# Replacements in a minibinder against a bacterial JAB1/MPN/MOV34 protein

The binder covered a mixed surface on its target, a bacterial JAB1/MPN/MOV34 metalloenzyme domain-containing protein: a hydrophobic helix face, a loop bearing a tryptophan, and several glutamates.

Target sequence: MTARLQLKREDLERIHRQAEAEYPAECCGILTVGAASDLSRVHPCGNIQGRLHHEDPAQYPREPRIAYFIDPKEQFDIISAAERSGGRVSGFYHSHIDCEAYFSDEDKERAMAWDEPAYADAVYFVVSVFAGKIRGSGKAFGWQSESRDFSEVESEIFE

Starting binder, 84 residues: MSETDERFLELIREHKDELREAFRRALEERGGRSMLIRLEWVREVFGDDLDPEEIEDVHFFILKTLFFGYYRKIKRRIAEILSS

Predicted starting complex, target first:
Amino acid sequence: MTARLQLKREDLERIHRQAEAEYPAECCGILTVGAASDLSRVHPCGNIQGRLHHEDPAQYPREPRIAYFIDPKEQFDIISAAERSGGRVSGFYHSHIDCEAYFSDEDKERAMAWDEPAYADAVYFVVSVFAGKIRGSGKAFGWQSESRDFSEVESEIFE
Amino acid sequence: MSETDERFLELIREHKDELREAFRRALEERGGRSMLIRLEWVREVFGDDLDPEEIEDVHFFILKTLFFGYYRKIKRRIAEILSS
Repeated sequence: MTARLQLKREDLERIHRQAEAEYPAECCGILTVGAASDLSRVHPCGNIQGRLHHEDPAQYPREPRIAYFIDPKEQFDIISAAERSGGRVSGFYHSHIDCEAYFSDEDKERAMAWDEPAYADAVYFVVSVFAGKIRGSGKAFGWQSESRDFSEVESEIFE
Repeated sequence: MSETDERFLELIREHKDELREAFRRALEERGGRSMLIRLEWVREVFGDDLDPEEIEDVHFFILKTLFFGYYRKIKRRIAEILSS
């Protein structure tokens, strides 16, 4: 099974606008698909890393410029709604600030439940914002069962 | 970390074999796509130890830690338990 990102141009632009608007904090969100479609819907989420860092810096030592965290309640609600409608989570996205898109060890750890991916067919989409402006469309990453690691996967943008 | 979180970690440790089996069933029933565990499977694992509201709480605790990354140290503790 090979994950790939499938987005409408307007939804890609929504992600880009979110990323620029939240600069210099990382933005984040969730992607879902319906029962009969592989085209992802975009659910922008709040990045609560700043609040967590303020409240518990020992547990959350990074500021929102270099880290993100989706509110667990928000994430639960979006995932639950998708499954109730016969769909599922298709991916997640976040932005990097003044840095190229890559899939970090922290990103990989978050994507794993423990020794298996939490969502084996999910796409993780990373966009780069330099000085408040999007740079490139972004890079998508997915789990590769044969290598047991994440690697870049295809993106398909629909007009 | 709250006293409730520590209690849930102890219950997970006590029921690790049953919880591992619930995750295996979740993965199988979803065709290998996800280990996302449902409330009903959590109820099967912990129902003798917890009342219904606590079942919902431990379900959310498992999701927010293992799947959503809340409290990385807790996630790693649960991962160690389930990998043992």

All structures and binding outcomes here were computed rather than measured. Each trial was built on and compared with the parent, the best design at that point. Replacements were always in the binder.

## Trial 1

Tyrosine went in place of Arg30 in helix 1, which paired with target Glu83, and valine in place of Leu82 in helix 4, which touched target Trp114. Following these replacements, the binder was predicted to bind far less tightly. No reliable pose emerged, leaving the cause unclear.

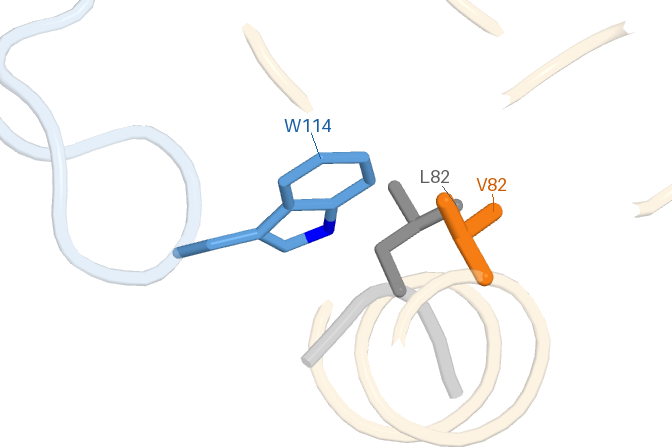
Valine (orange) in place of Leu82 (gray), with target Trp114 (blue). In every panel, a dashed line is a polar contact in that particular model; the text counts only contacts that most of the models share.

## Trial 2

The loops took valine in place of Ser34, hydrogen-bonded to the target's Ala118 backbone, and phenylalanine in place of Tyr70, nestled among target Leu52, Tyr60, Phe69 and Pro72. Predicted affinity sank below the parent's. Phe70 kept only Leu52 and Pro72, while Val34 exchanged the hydrogen bond for contact with target Tyr119. Either missing hydroxyl may have mattered.

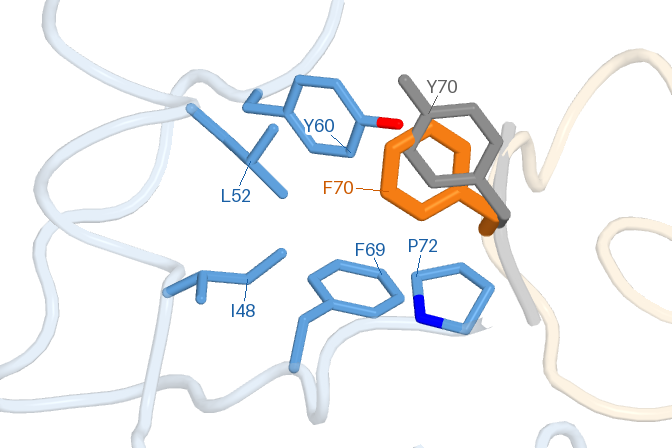
Phenylalanine in place of Tyr70, with target Leu52, Tyr60, Phe69 and Pro72.

## Trial 3

Valine went in place of Phe23 in helix 1, against target Trp114, and glutamate in place of loop residue Tyr71, which contacted target Gln59 and Tyr60. Modelled binding was stronger, and this became the parent. Val23 still reached Trp114, whereas Glu71 only grazed its partners. Binder Met35 gained packing against target Ala113 and Ala118, and binder Leu36 against target Ile79, suggesting a better-seated loop.

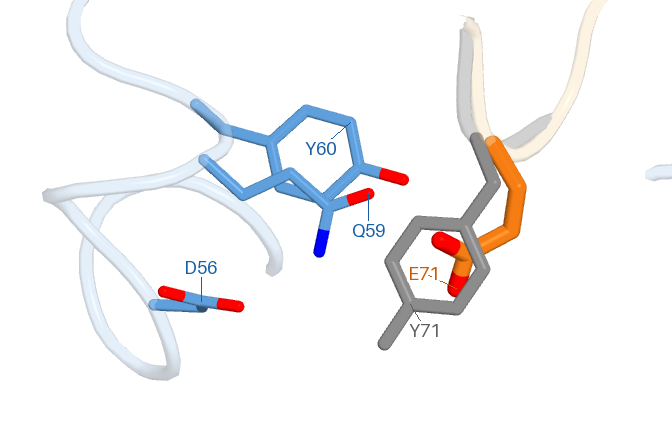
Glutamate in place of Tyr71, with target Asp56, Gln59 and Tyr60.

## Trial 4

This trial put isoleucine in place of Leu63 in helix 3 and, in helix 4, tyrosine in place of Arg76 and histidine in place of Leu82. The originals met target Phe76, Glu109 and Trp114, respectively. Computationally, the variant bound very unfavorably compared with the parent. Those partners remained, but a salt bridge became a hydrogen bond and a more polar side chain faced Trp114, both plausible costs.

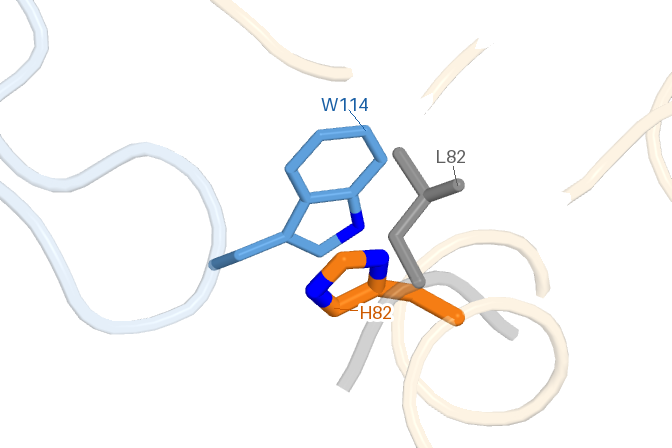
Histidine in place of Leu82, with target Trp114.

## Trial 5

Threonine went in place of salt-bridging Arg30, tyrosine in place of Met35, which lay along the target's Trp114 loop, and glutamate in place of Lys64 in helix 3, against target Pro72. The modelled variant engaged the target far less strongly. The bridge to target Glu83 vanished, as did backbone hydrogen bonds to target Ala118 and Ala120, suggesting that the binder's loop had peeled away.

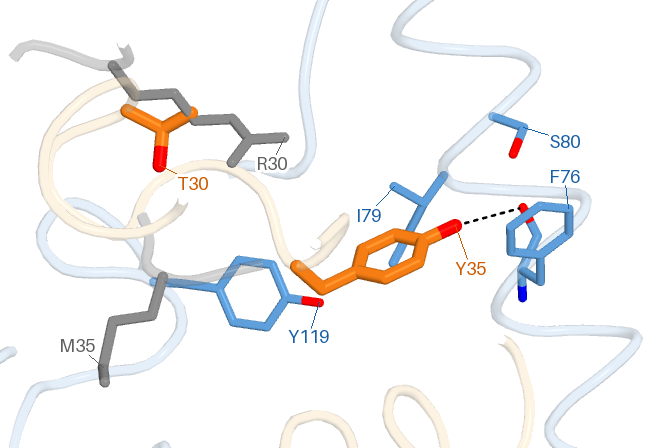
Tyrosine in place of Met35 and threonine in place of Arg30, with target Phe76, Ile79 and Tyr119, the old binder overlaid on the new pose.

## Trial 6

The binder took serine in place of Leu27 in helix 1, tyrosine in place of Glu71, and arginine in place of Lys73 in helix 4. None of the outgoing residues held the target firmly. Following these replacements, the binder was predicted to bind more tightly and became the parent. The restored Tyr71 rested against target Gln59, which Arg73 brushed. That packing may have helped, although no replacement was isolated.

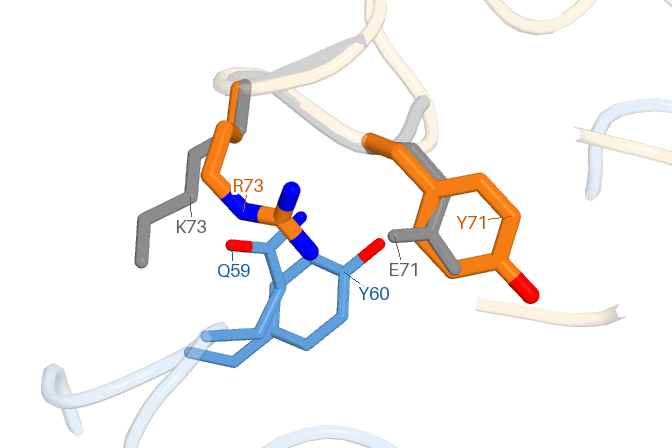
Tyrosine in place of Glu71 and arginine in place of Lys73, with target Gln59 and Tyr60.

## Trial 7

Serine went in place of Arg30, the partner of target Glu83, and phenylalanine in place of Met35, against target Ala113, Trp114, Glu116 and Ala118. Predicted affinity fell far below the parent's. The salt bridge was lost. Phe35 kept its backbone hydrogen bond but packed only against target Glu116 and Pro117, perhaps too rigid to follow the loop as methionine had.

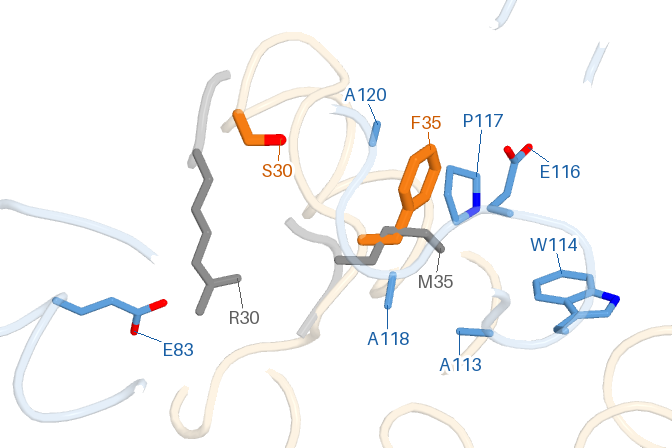
Phenylalanine in place of Met35 and serine in place of Arg30, with target Glu83, Trp114, Glu116 and Pro117.

## Trial 8

Serine in place of salt-bridging Arg30 came with proline in place of Tyr71, which leaned on target Gln59. Computed binding was much weaker. Pro71 contacted target Gln59 and Tyr60, while Ser30 found no lasting partner. The missing charge pair or a constrained loop could have been responsible.

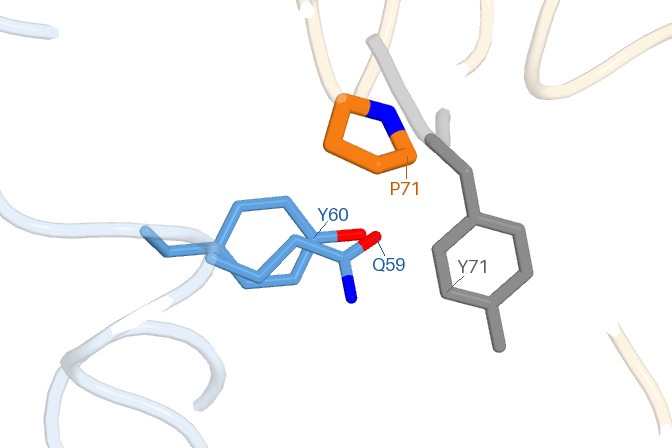
Proline in place of Tyr71, with target Gln59 and Tyr60.

## Trial 9

Phenylalanine went in place of Met35, on the target's Trp114 loop, and proline in place of Arg72 in helix 4, paired with target Glu109. Computationally, the variant bound less favorably than the parent. Phe35 moved to the target's Phe76 helix, the proline met target Gln59 and Tyr60, and both bridges to Glu109 disappeared. Proline, lacking a backbone NH, may have disturbed helix 4.

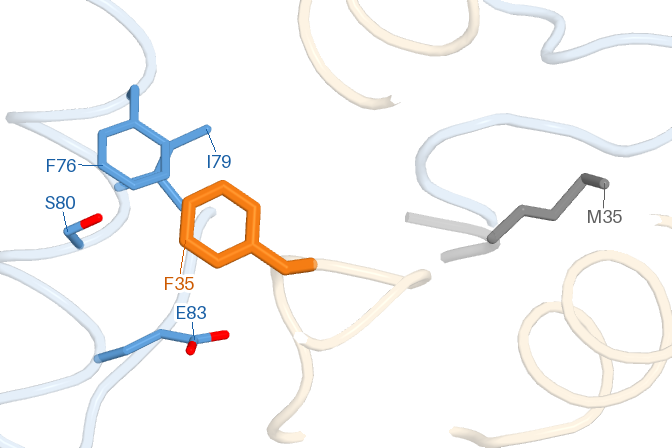
Phenylalanine in place of Met35, with target Phe76, Ile79, Ser80 and Glu83, the old binder overlaid on the new pose.

## Trial 10

This trial combined serine in place of salt-bridging Arg30, isoleucine in place of loop residue Leu36, against target Ile79 and Tyr119, and phenylalanine in place of Trp41, off the interface in helix 2. The variant was predicted to engage the target less strongly. Ile36 retained only Tyr119 and the other two made no lasting contact, so losing target Glu83 and Ile79 probably contributed.

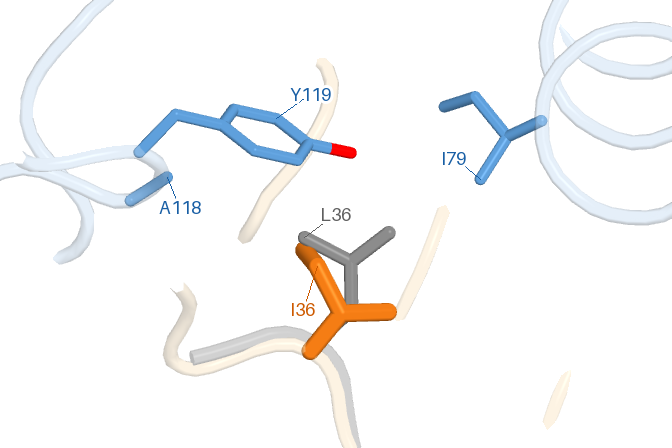
Isoleucine in place of Leu36, with target Ile79, Ala118 and Tyr119.

## Trial 11

Helix 1 took arginine in place of Glu28, which had no stable target partner, and serine in place of Arg30, paired with target Glu83. Following these replacements, the binder was expected to bind far less tightly. Neither new residue held the target, suggesting that a nearby positive charge could not stand in for a well-placed salt bridge.

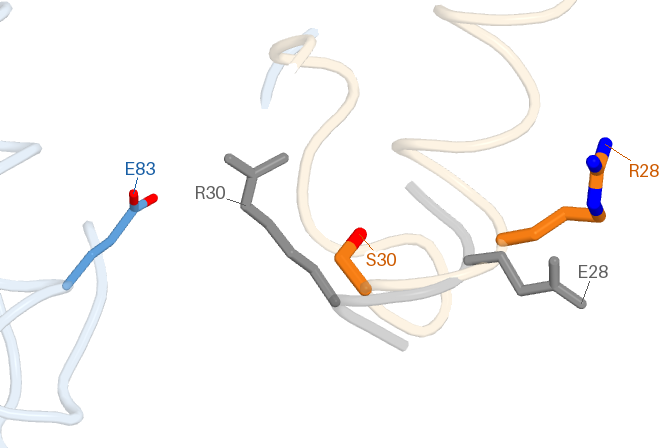
Serine in place of Arg30 and arginine in place of Glu28, with target Glu83.

## Trial 12

Valine went in place of Tyr71, against target Gln59, and serine in place of Arg76, bridged to target Glu109. Predicted affinity dropped far below the parent's. Both new side chains merely skimmed those partners, probably for lack of reach, and binder Phe68 lost target Ile79.

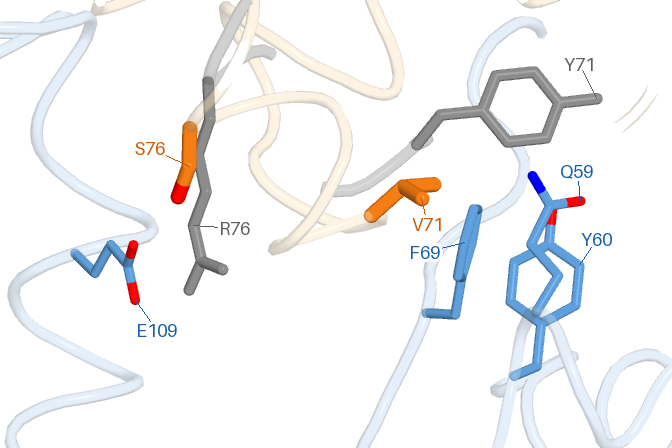
Valine in place of Tyr71 and serine in place of Arg76, with target Gln59, Tyr60 and Glu109.

## Trial 13

The binder took isoleucine in place of Leu36, against target Ile79 and Tyr119, asparagine in place of Phe68, and tyrosine in place of salt-bridging Arg72. From helix 3, Phe68 had covered target Pro72, Gln75, Phe76 and Ile79. Modelled binding was much weaker. Ile36 lost its packing, while Asn68 and Tyr72 hydrogen-bonded to target Gln75 and Glu109, respectively. These bonds apparently could not repay the lost hydrophobic burial and charge pairing.

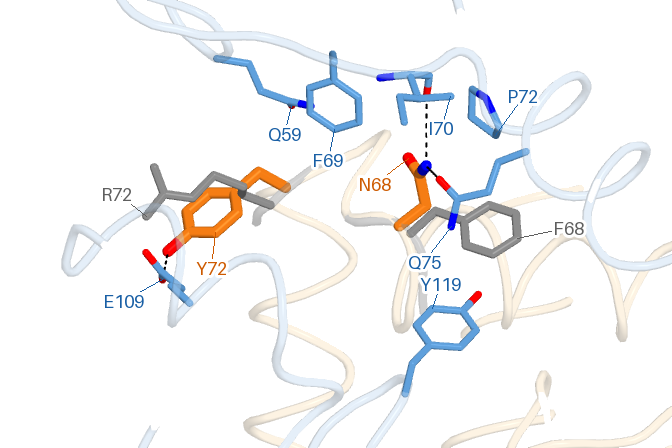
Asparagine in place of Phe68 and tyrosine in place of Arg72, with target Phe69, Pro72, Gln75 and Glu109.

## Trial 14

Glutamate went in place of Ser34, which grazed target Ala118 and Tyr119, phenylalanine in place of His59, which grazed target Phe76 from helix 3, and isoleucine in place of Phe68, on the hydrophobic face. Computationally, the variant bound far less favorably than the parent. Its placement was too uncertain for contacts to explain why.

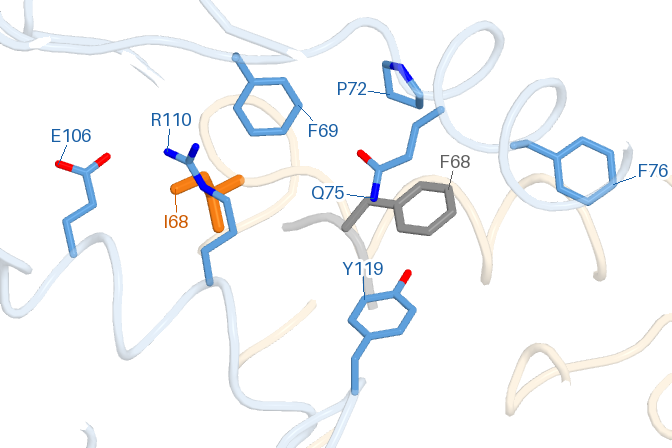
Isoleucine in place of Phe68, overlaid on the parent's pose, with target Pro72, Gln75 and Phe76.

## Trial 15

This trial put tyrosine in place of Phe60 in helix 3, arginine in place of Lys64, and threonine in place of Tyr70. All three originals touched target Pro72. The modelled variant engaged the target less strongly. The new tyrosine lost target Lys73 and Phe76, Arg64 kept Pro72, and Thr70 only brushed target Phe69. Reduced aromatic packing was the likely cost.

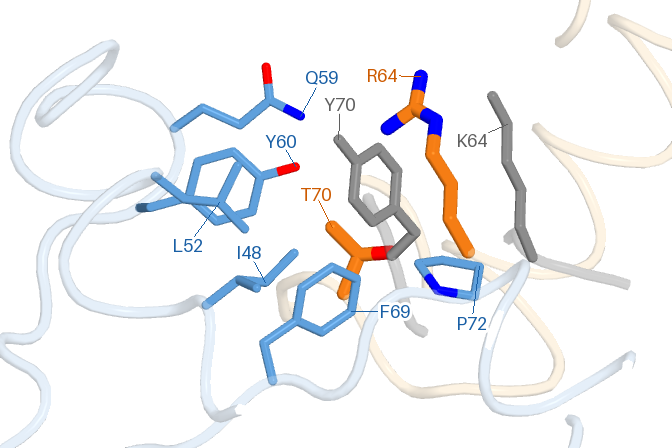
Threonine in place of Tyr70 and arginine in place of Lys64, with target Leu52, Phe69 and Pro72.

## Trial 16

Phenylalanine went in place of Met35, on the target's Trp114 loop, and isoleucine in place of Phe67 in helix 3, against target Ala113. Following these replacements, the binder was predicted to bind less tightly. Phe35 kept the backbone hydrogen bond but packed only against Ala113, and Ile67 made glancing contacts, suggesting a looser fit.

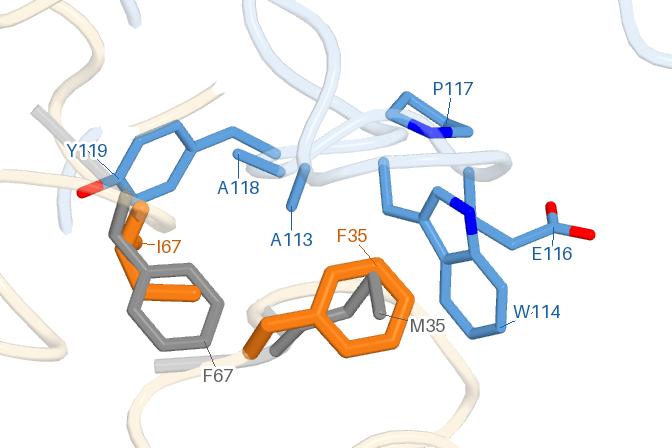
Phenylalanine in place of Met35 and isoleucine in place of Phe67, with target Ala113, Trp114 and Ala118.

## Trial 17

The binder took methionine in place of His59, leucine in place of loop residue Gly69, and leucine in place of Ala79 in helix 4. The first two had skimmed target Phe76 and Phe69, respectively, and Ala79 had rested on target Trp114. Predicted affinity sank far below the parent's. All three new residues made contact, Leu69 with target Glu109 and Arg110, but binder Phe68 lost target Phe76 and Ile79. Added bulk may have displaced that ring.

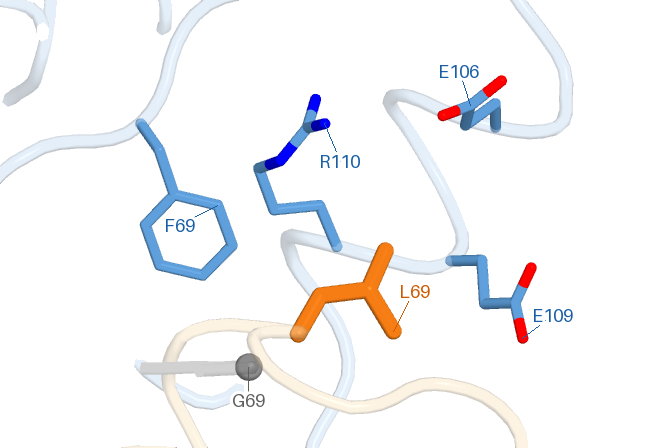
Leucine in place of Gly69, with target Phe69, Glu109 and Arg110.

## Trial 18

Isoleucine went in place of loop residue Arg33, which contacted target Arg88, Ala120 and Asp121, tryptophan in place of Phe60, on the hydrophobic face, and aspartate in place of Tyr71, against target Gln59. Computed binding was about the same, and the parent was kept. Ile33 met target Tyr119, Trp60 preserved the old ring's contacts, and Asp71 made little contact. Relief of repulsion from Arg88 and a new salt bridge between binder Arg24 and target Glu116 may have offset the losses.

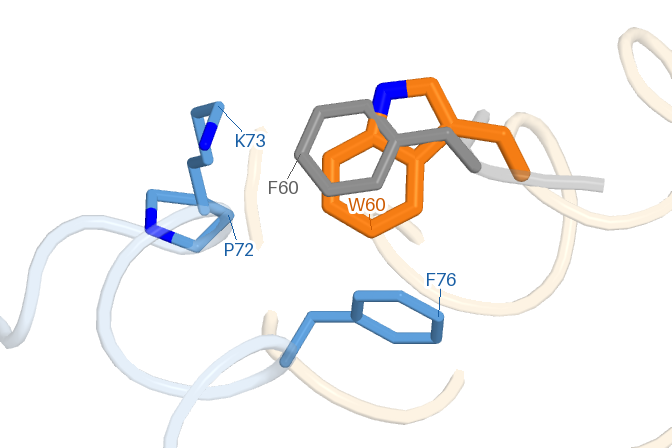
Tryptophan in place of Phe60, with target Pro72, Lys73 and Phe76.

## The best design and what the predictions favor

The best design came from trial 6 and was predicted to bind far better than the start. It carried valine in place of Phe23, serine in place of Leu27 and arginine in place of Lys73.

Final sequence: MSETDERFLELIREHKDELREAVRRASEERGGRSMLIRLEWVREVFGDDLDPEEIEDVHFFILKTLFFGYYRRIKRRIAEILSS

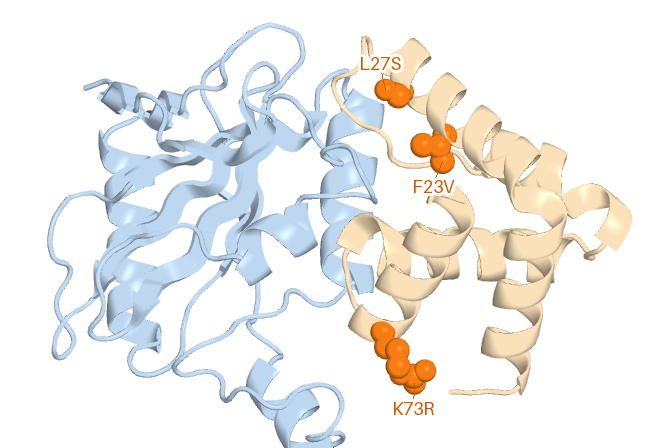
The final complex, with the target pale blue, the binder pale orange and side chains differing from the start as orange spheres.

Replacements always came in groups, so preferences at single positions are inferences. The predictions favor aromatic residues at binder positions 60, 68 and 70 around target Pro72, with leucines at 36 and 63 covering target Ile79 and Phe76. Around target Trp114, they favor the binder's flexible Met35, backbone-bonded to target Ala118, and its nonpolar Val23, Leu66, Ala79 and Leu82.

They also favor binder Arg30 opposite target Glu83, and binder Arg72 and Arg76 opposite target Glu109, since every variant lacking one of these arginines fared worse. They disfavor aromatic rings at binder position 35, smaller residues at 68, and added bulk that gains contacts while unseating the binder's Phe68.